The target was an orphan protein.

Target sequence: MKKTFALTHPKKAVPRIVESVKSEVKKYIKRERNKQLPSGVDFWDFDCKFGHTEQEAKVIHLKEINKCIDEAEKLELTSFYLEILVKDGIRTKKPLDGLFEDE

Starting minibinder sequence: SIDAVANAGFDLALALLKLADDDDEEMDQMIKQMEDEFFEQLMQIDAEAKGISPEEAEKKLKKLLEKHQKKAEKMAKKILERKAAKANQ

Nothing was tested at the bench, and every structure and effect on binding described here was a model's prediction.

In the first round, predicted binding deteriorated after the binder substitutions aspartate 22 to asparagine and aspartate 46 to arginine. Asp22, in a loop, had formed salt bridges with target Lys27 and Lys30, and Asp46, in helix 2, with target Lys11. The variant could not be placed reliably on the target. Removing negative charge beside these lysines was a plausible cause, though either substitution could have been responsible.

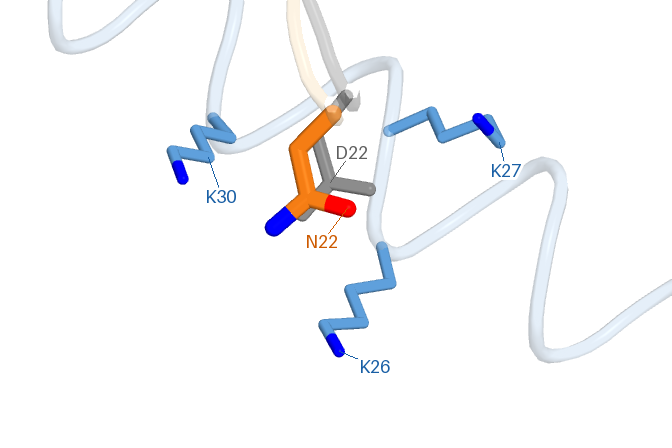
Aspartate 22 to asparagine, overlaid on the earlier pose, with the old side chain gray, the new one orange, and target Lys26, Lys27 and Lys30 blue. Dashes in these pictures mark polar contacts in a single prediction; a bond that most other predictions lack is treated as absent in the text.

With leucine 14 to serine and lysine 18 to arginine, both in binder helix 1, the second round's complex was predicted to be less stable. Leu14 had rested against target Glu19, with which Lys18 had formed a salt bridge. No dependable arrangement emerged for the variant. Since arginine retained the charge, serine's smaller packing surface was a natural suspect, but the substitutions were not separated.

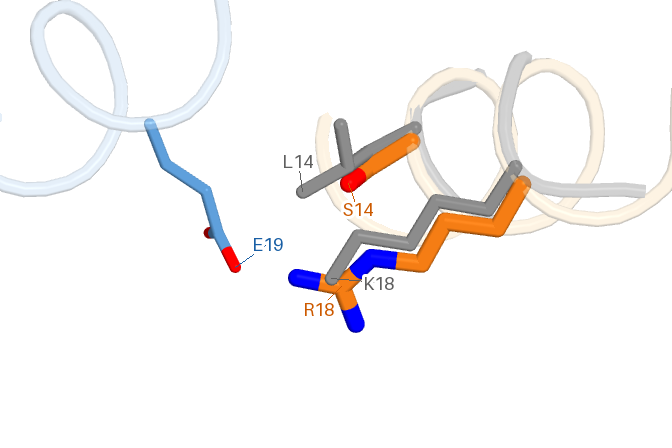
Leucine 14 to serine and lysine 18 to arginine, overlaid on the earlier pose beside target Glu19.

The binder bearing isoleucine 2 to methionine and aspartate 11 to arginine, in round three, was modelled to engage the target less tightly than the running best, still the starting design. In helix 1, Ile2 had only grazed target Lys11, whereas Asp11 had paired with target Arg16. The new contacts were uncertain, but one arginine facing another could have turned attraction into repulsion.

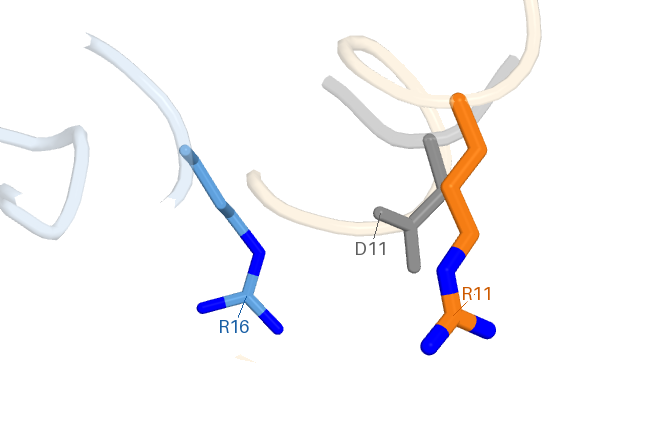
Aspartate 11 to arginine, with target Arg16.

When round four put asparagine 7 to aspartate and lysine 18 to asparagine into binder helix 1, predicted affinity fell. Asn7 had lain against target Arg16, and Lys18 had bridged to target Glu19. An acid near Arg16 might have seemed favorable, but without a trustworthy model of the complex, the decline could not be traced to either position.

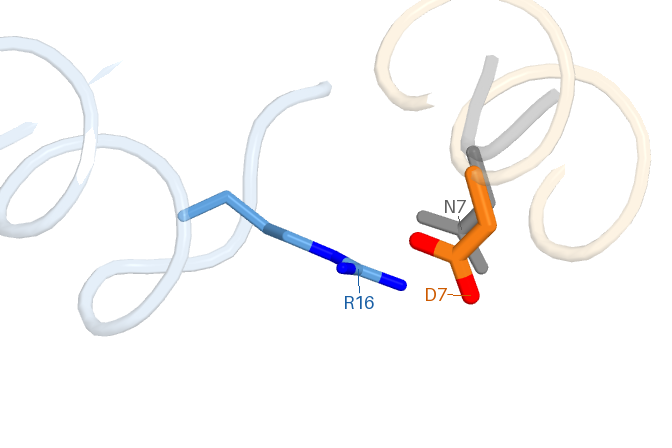
Asparagine 7 to aspartate, with target Arg16.

Following aspartate 11 to asparagine, glutamate 25 to glutamine and aspartate 46 to lysine in round five, the binder was expected to bind less tightly. The original acids had met target Arg16, Arg31 and Lys11, respectively. The variant's placement remained unresolved, but neutralizing two charges and reversing a third probably made a poorer match for this basic surface.

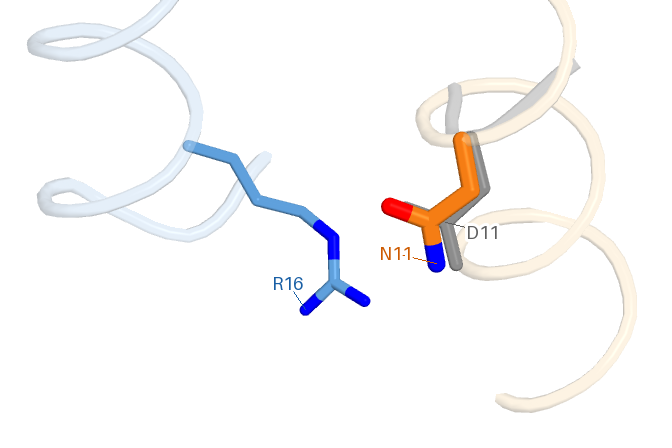
Aspartate 11 to asparagine, overlaid on the earlier pose beside target Arg16.

Once round six introduced leucine 14 to phenylalanine and aspartate 36 to glutamate, binding was expected to increase greatly. Binder Phe14 kept the contact with target Glu19 and reached Ser23, a turn farther along the target helix. Binder position 36, in helix 2, made no lasting contact before or after. The broad aromatic ring was thus the likelier contributor, although it was not tested alone. Despite losing the salt bridges from binder Lys18 to target Glu19 and binder Asp22 to target Lys27, this variant became the running best.

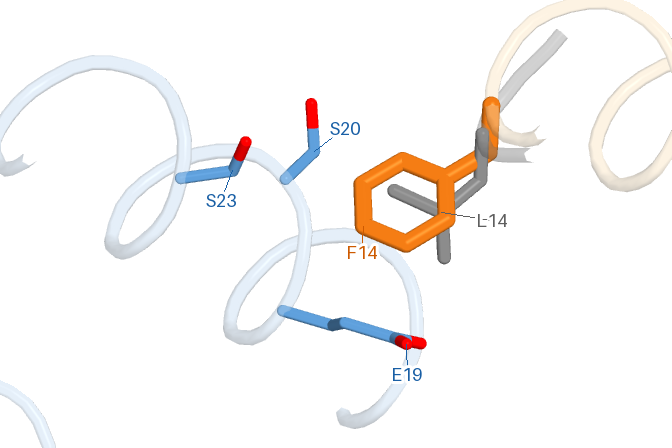
Leucine 14 to phenylalanine, with target Glu19, Ser20 and Ser23.

In round seven, predicted binding improved after aspartate 23 to glutamate, lysine 74 to glutamate and alanine 76 to leucine. In the binder's loop, Asp23 had scarcely reached target Arg31, while the longer Glu23 lay against target Asn34 and hydrogen-bonded to it. Binder Phe10 also gained contact with target Lys12. Positions 74 and 76, in helix 3, had no persistent partner on the target, suggesting that the added reach at 23 mattered. All three substitutions were carried forward.

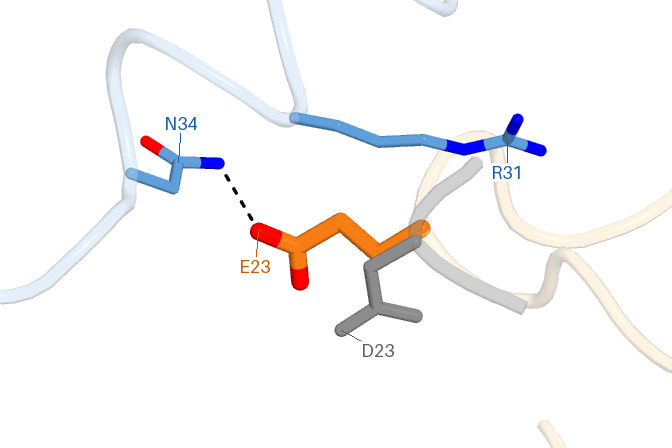
Aspartate 23 to glutamate, with target Arg31 and Asn34.

With glutamate 35 to arginine in binder helix 2, the eighth round's complex was predicted to be far less stable. Glu35 had formed a salt bridge with Lys12 in a target loop, and the variant found no convincing binding geometry. A positive side chain presumably repelled the lysine that the acid had attracted.

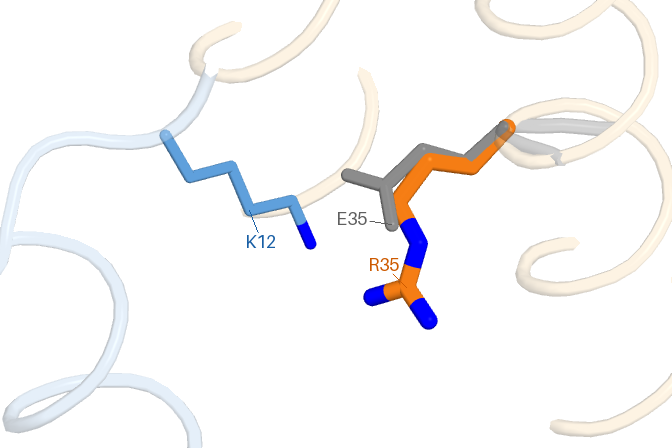
Glutamate 35 to arginine, overlaid on the earlier pose beside target Lys12.

The binder bearing aspartate 28 to tyrosine, in round nine, was modelled to engage the target much less tightly than the running best. From helix 2, Asp28 had bridged to both target Lys27 and Arg31. The tyrosine variant could not be positioned with confidence. A bulky, neutral ring probably made a poor replacement for a compact acid between basic side chains.

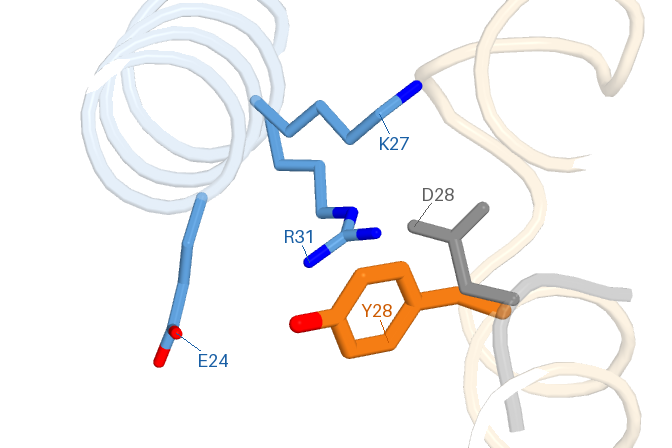
Aspartate 28 to tyrosine, with target Glu24, Lys27 and Arg31.

When round ten put aspartate 11 to asparagine and glutamate 25 to aspartate into the binder, predicted affinity fell. Asn11 held target Arg16 by a hydrogen bond in place of a salt bridge, while Asp25, in helix 2, kept its packing against target Arg31 and added a salt bridge. Binder Ile2 gained contact with target Lys11, and binder Phe10 lost target Lys12. The new ion pair apparently did not compensate for what was given up.

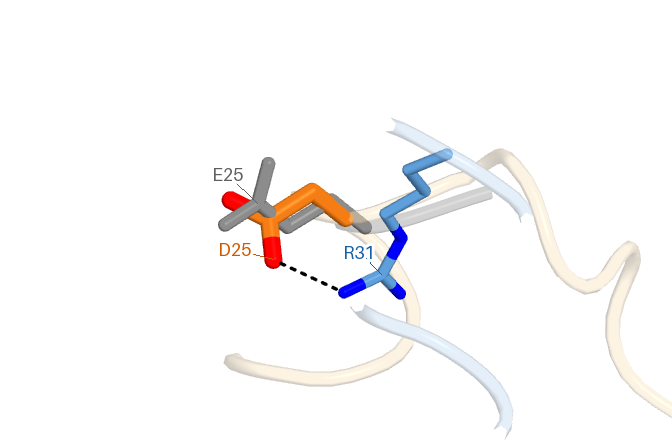
Glutamate 25 to aspartate, with target Arg31.

Following glutamate 40 to glutamine in round eleven, the binder was expected to bind more tightly, and the substitution joined the running best. Neither side chain at this helix 2 position touched the target consistently, so the contacts did not explain the gain.

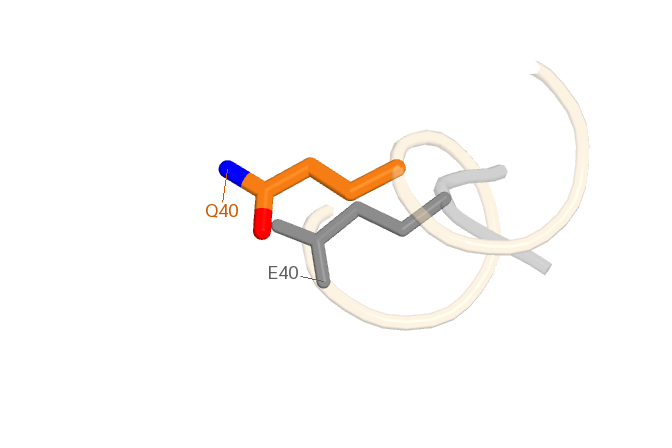
Glutamate 40 to glutamine, with no target residue near enough to be drawn.

Once round twelve introduced phenylalanine 10 to tyrosine and phenylalanine 14 to leucine in helix 1, binding was expected to decrease sharply. Binder Phe10 had nestled against target Lys11, Lys12 and Arg16, but Tyr10 retained only Arg16, adding a hydrogen bond to its backbone. Binder Phe14 had covered target Glu19, Ser20 and Ser23, but Leu14 reached only Glu19. Among other shifts, binder Lys18 regained its salt bridge to target Glu19, while binder Asp3 lost one to target Lys11. Reduced packing at either substituted position could have explained the decline.

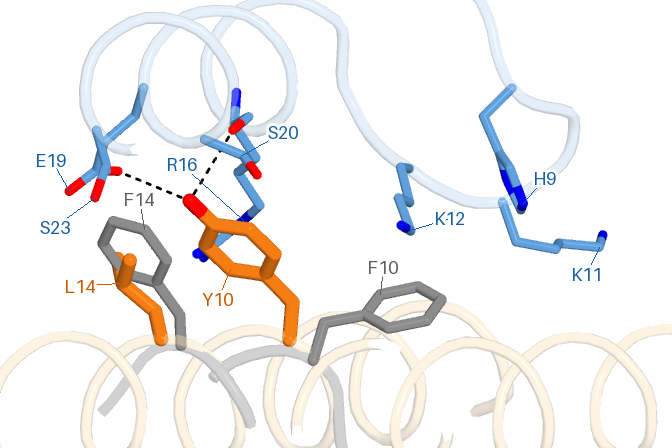
Phenylalanine 10 to tyrosine and phenylalanine 14 to leucine, with target residues including Lys11, Lys12, Arg16, Glu19, Ser20 and Ser23.

In round thirteen, predicted binding deteriorated greatly after aspartate 28 to asparagine and phenylalanine 39 to alanine, both in binder helix 2. Asn28 offered a hydrogen bond to target Lys27 in place of salt bridges to Lys27 and Arg31. Phe39 had spanned His9, Pro10 and Lys11 of the target loop, whereas Ala39 merely brushed His9. Binder Leu42 and Met43 made new contacts with that loop, seemingly too little to offset the combined loss of charge and aromatic surface.

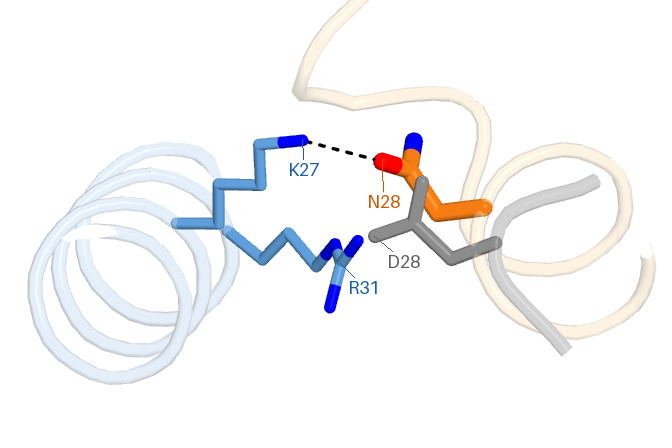
Aspartate 28 to asparagine, with target Lys27 and Arg31.

With glutamate 23 to aspartate, the fourteenth round's complex was predicted to be less stable. The shortened binder loop residue gave up its hydrogen bond and packing with target Asn34 and again only skimmed target Arg31. This reversal isolated one substitution from round seven and, because the charge was unchanged, pointed to length as glutamate's advantage.

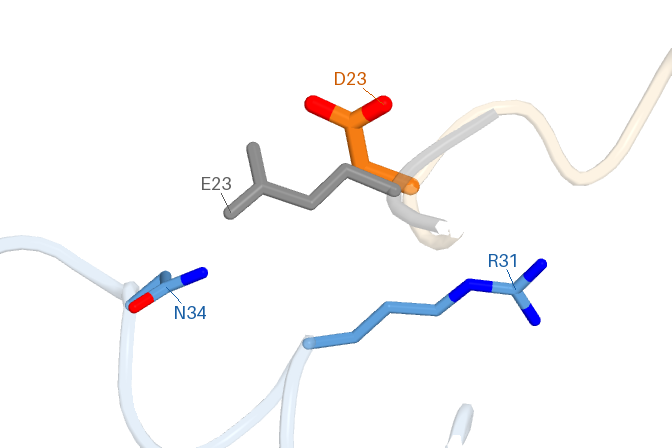
Glutamate 23 to aspartate, with target Arg31 and Asn34.

The binder bearing phenylalanine 10 to methionine, in round fifteen, was modelled to engage the target far less tightly than the running best. Met10 still lay against target Lys12 and Arg16 but lost Lys11, as did binder Asp3 and Met43. Gains elsewhere included a salt bridge from binder Glu25 to target Arg31. Hydrophobicity alone seemed insufficient at position 10, where a flat, rigid ring may have supported the target loop better than a flexible chain.

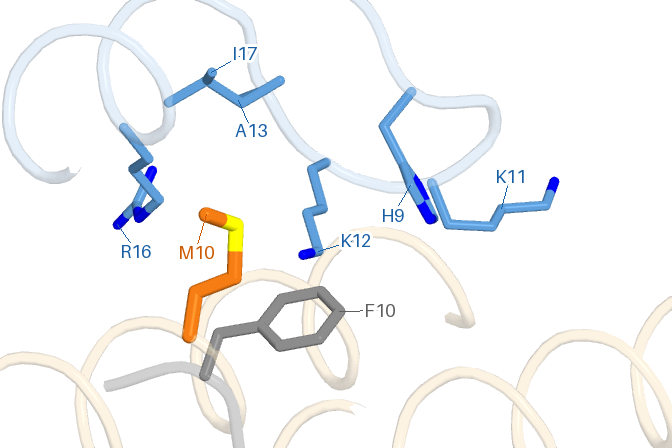
Phenylalanine 10 to methionine, with target residues including Lys11, Lys12 and Arg16.

When round sixteen put aspartate 11 to glutamate into the binder, predicted affinity fell steeply. The salt bridge to target Arg16 survived, but that arginine lost its hydrogen bond from binder Asn7 and its packing with binder Phe10. Binder Phe14 also parted from target Ser23. The longer acid probably held Arg16 in a position less suited to its other partners.

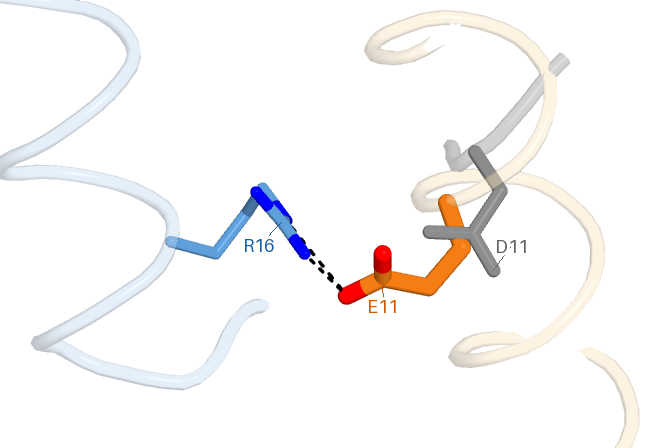
Aspartate 11 to glutamate, with target Arg16.

Following leucine 17 to lysine and glutamine 44 to glutamate in round seventeen, the binder was expected to bind much less tightly. Position 17, in helix 1, kept its backbone hydrogen bond with target Lys27, and position 44, in helix 2, had no stable target contact in either form. However, binder Phe14 lost target Ser20 and Ser23, binder Asn7 lost its hydrogen bond to target Arg16, and binder Lys32 came near the like charge of target Lys3. The harm appeared to be indirect.

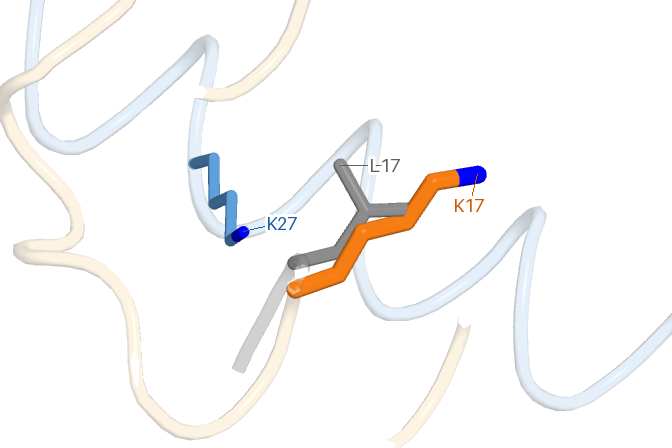
Leucine 17 to lysine, with target Lys27.

Once round eighteen introduced phenylalanine 14 to arginine and methionine 43 to alanine, binding was expected to drop far below that of the running best. Binder Arg14 formed a salt bridge with target Glu19 but no longer covered Ser20 or Ser23. In helix 2, Ala43 hardly reached target Lys11, against which Met43 had rested. That lysine also lost binder Asp3 and Phe10 while gaining Leu42 and Asp46. The added ion pair seemed a poor exchange for the original packing, though each substitution's share was unknown.

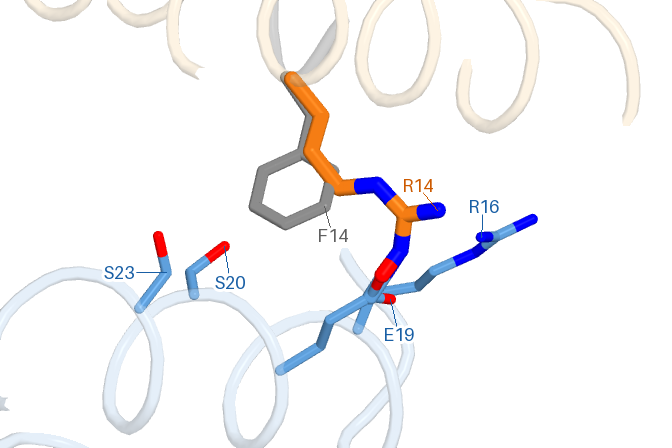
Phenylalanine 14 to arginine, with target Arg16, Glu19, Ser20 and Ser23.

In round nineteen, after leucine 17 to lysine alone, predicted binding deteriorated severely. The backbone hydrogen bond with target Lys27 persisted, but binder Phe14 again lost target Ser20 and Ser23, and binder Lys32 lost its salt bridge with target Glu24. Lys17 thus sufficed for a large predicted loss without the change at position 44. Replacing a nonpolar side chain with a positive one near Lys27 may have shifted how helix 1 sat on the target.

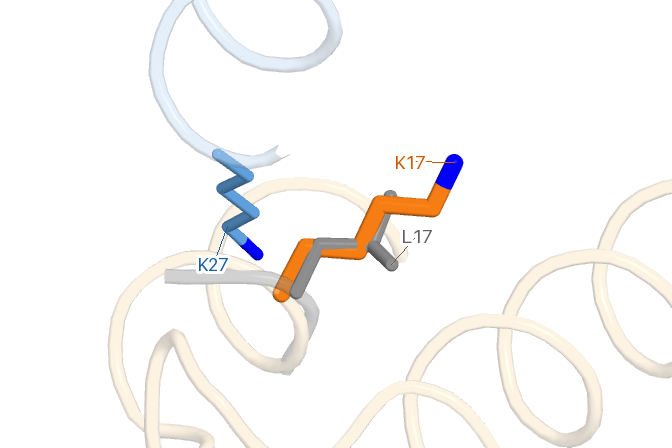
Leucine 17 to lysine as a single substitution, with target Lys27.

The best design overall came from round eleven and was predicted to bind far better than the start, with a confidently modelled interface. It carried leucine 14 to phenylalanine, aspartate 23 to glutamate, aspartate 36 to glutamate, glutamate 40 to glutamine, lysine 74 to glutamate and alanine 76 to leucine.

Final sequence: SIDAVANAGFDLAFALLKLADDEDEEMDQMIKQMEEEFFQQLMQIDAEAKGISPEEAEKKLKKLLEKHQKKAEEMLKKILERKAAKANQ

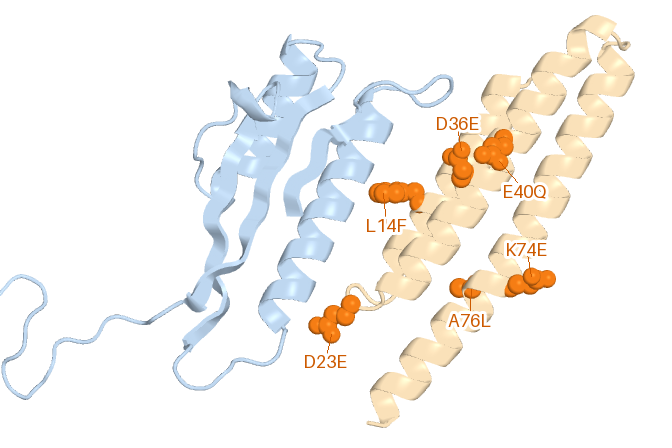
The whole final complex, with the target pale blue, the binder pale orange and the side chains that differ from the start as orange spheres.

Against this largely basic surface, the predictions favored well-placed acids. Binder Asp3, Asp11 and Glu35 paired with target Lys11, Arg16 and Lys12, respectively, while binder Asp22 bridged to target Lys30, and binder Asp28 to target Lys27 and Arg31. Binder Lys32 answered the acidic Glu24 of the target. Length mattered as well as charge, with aspartate preferred at binder position 11 and glutamate at 23, where it reached target Asn34.

The predictions also favored broad aromatic packing, with binder Phe10 against target Lys11, Lys12 and Arg16, and binder Phe14 across target Glu19, Ser20 and Ser23. Binder Phe39 and Met43 covered the target loop, although positions 14, 39 and 43 were changed only alongside others. Designs fared worse in the models when they neutralized or reversed interface acids, replaced these phenylalanines, or put lysine in place of binder Leu17, in some cases even when a new salt bridge or hydrogen bond appeared.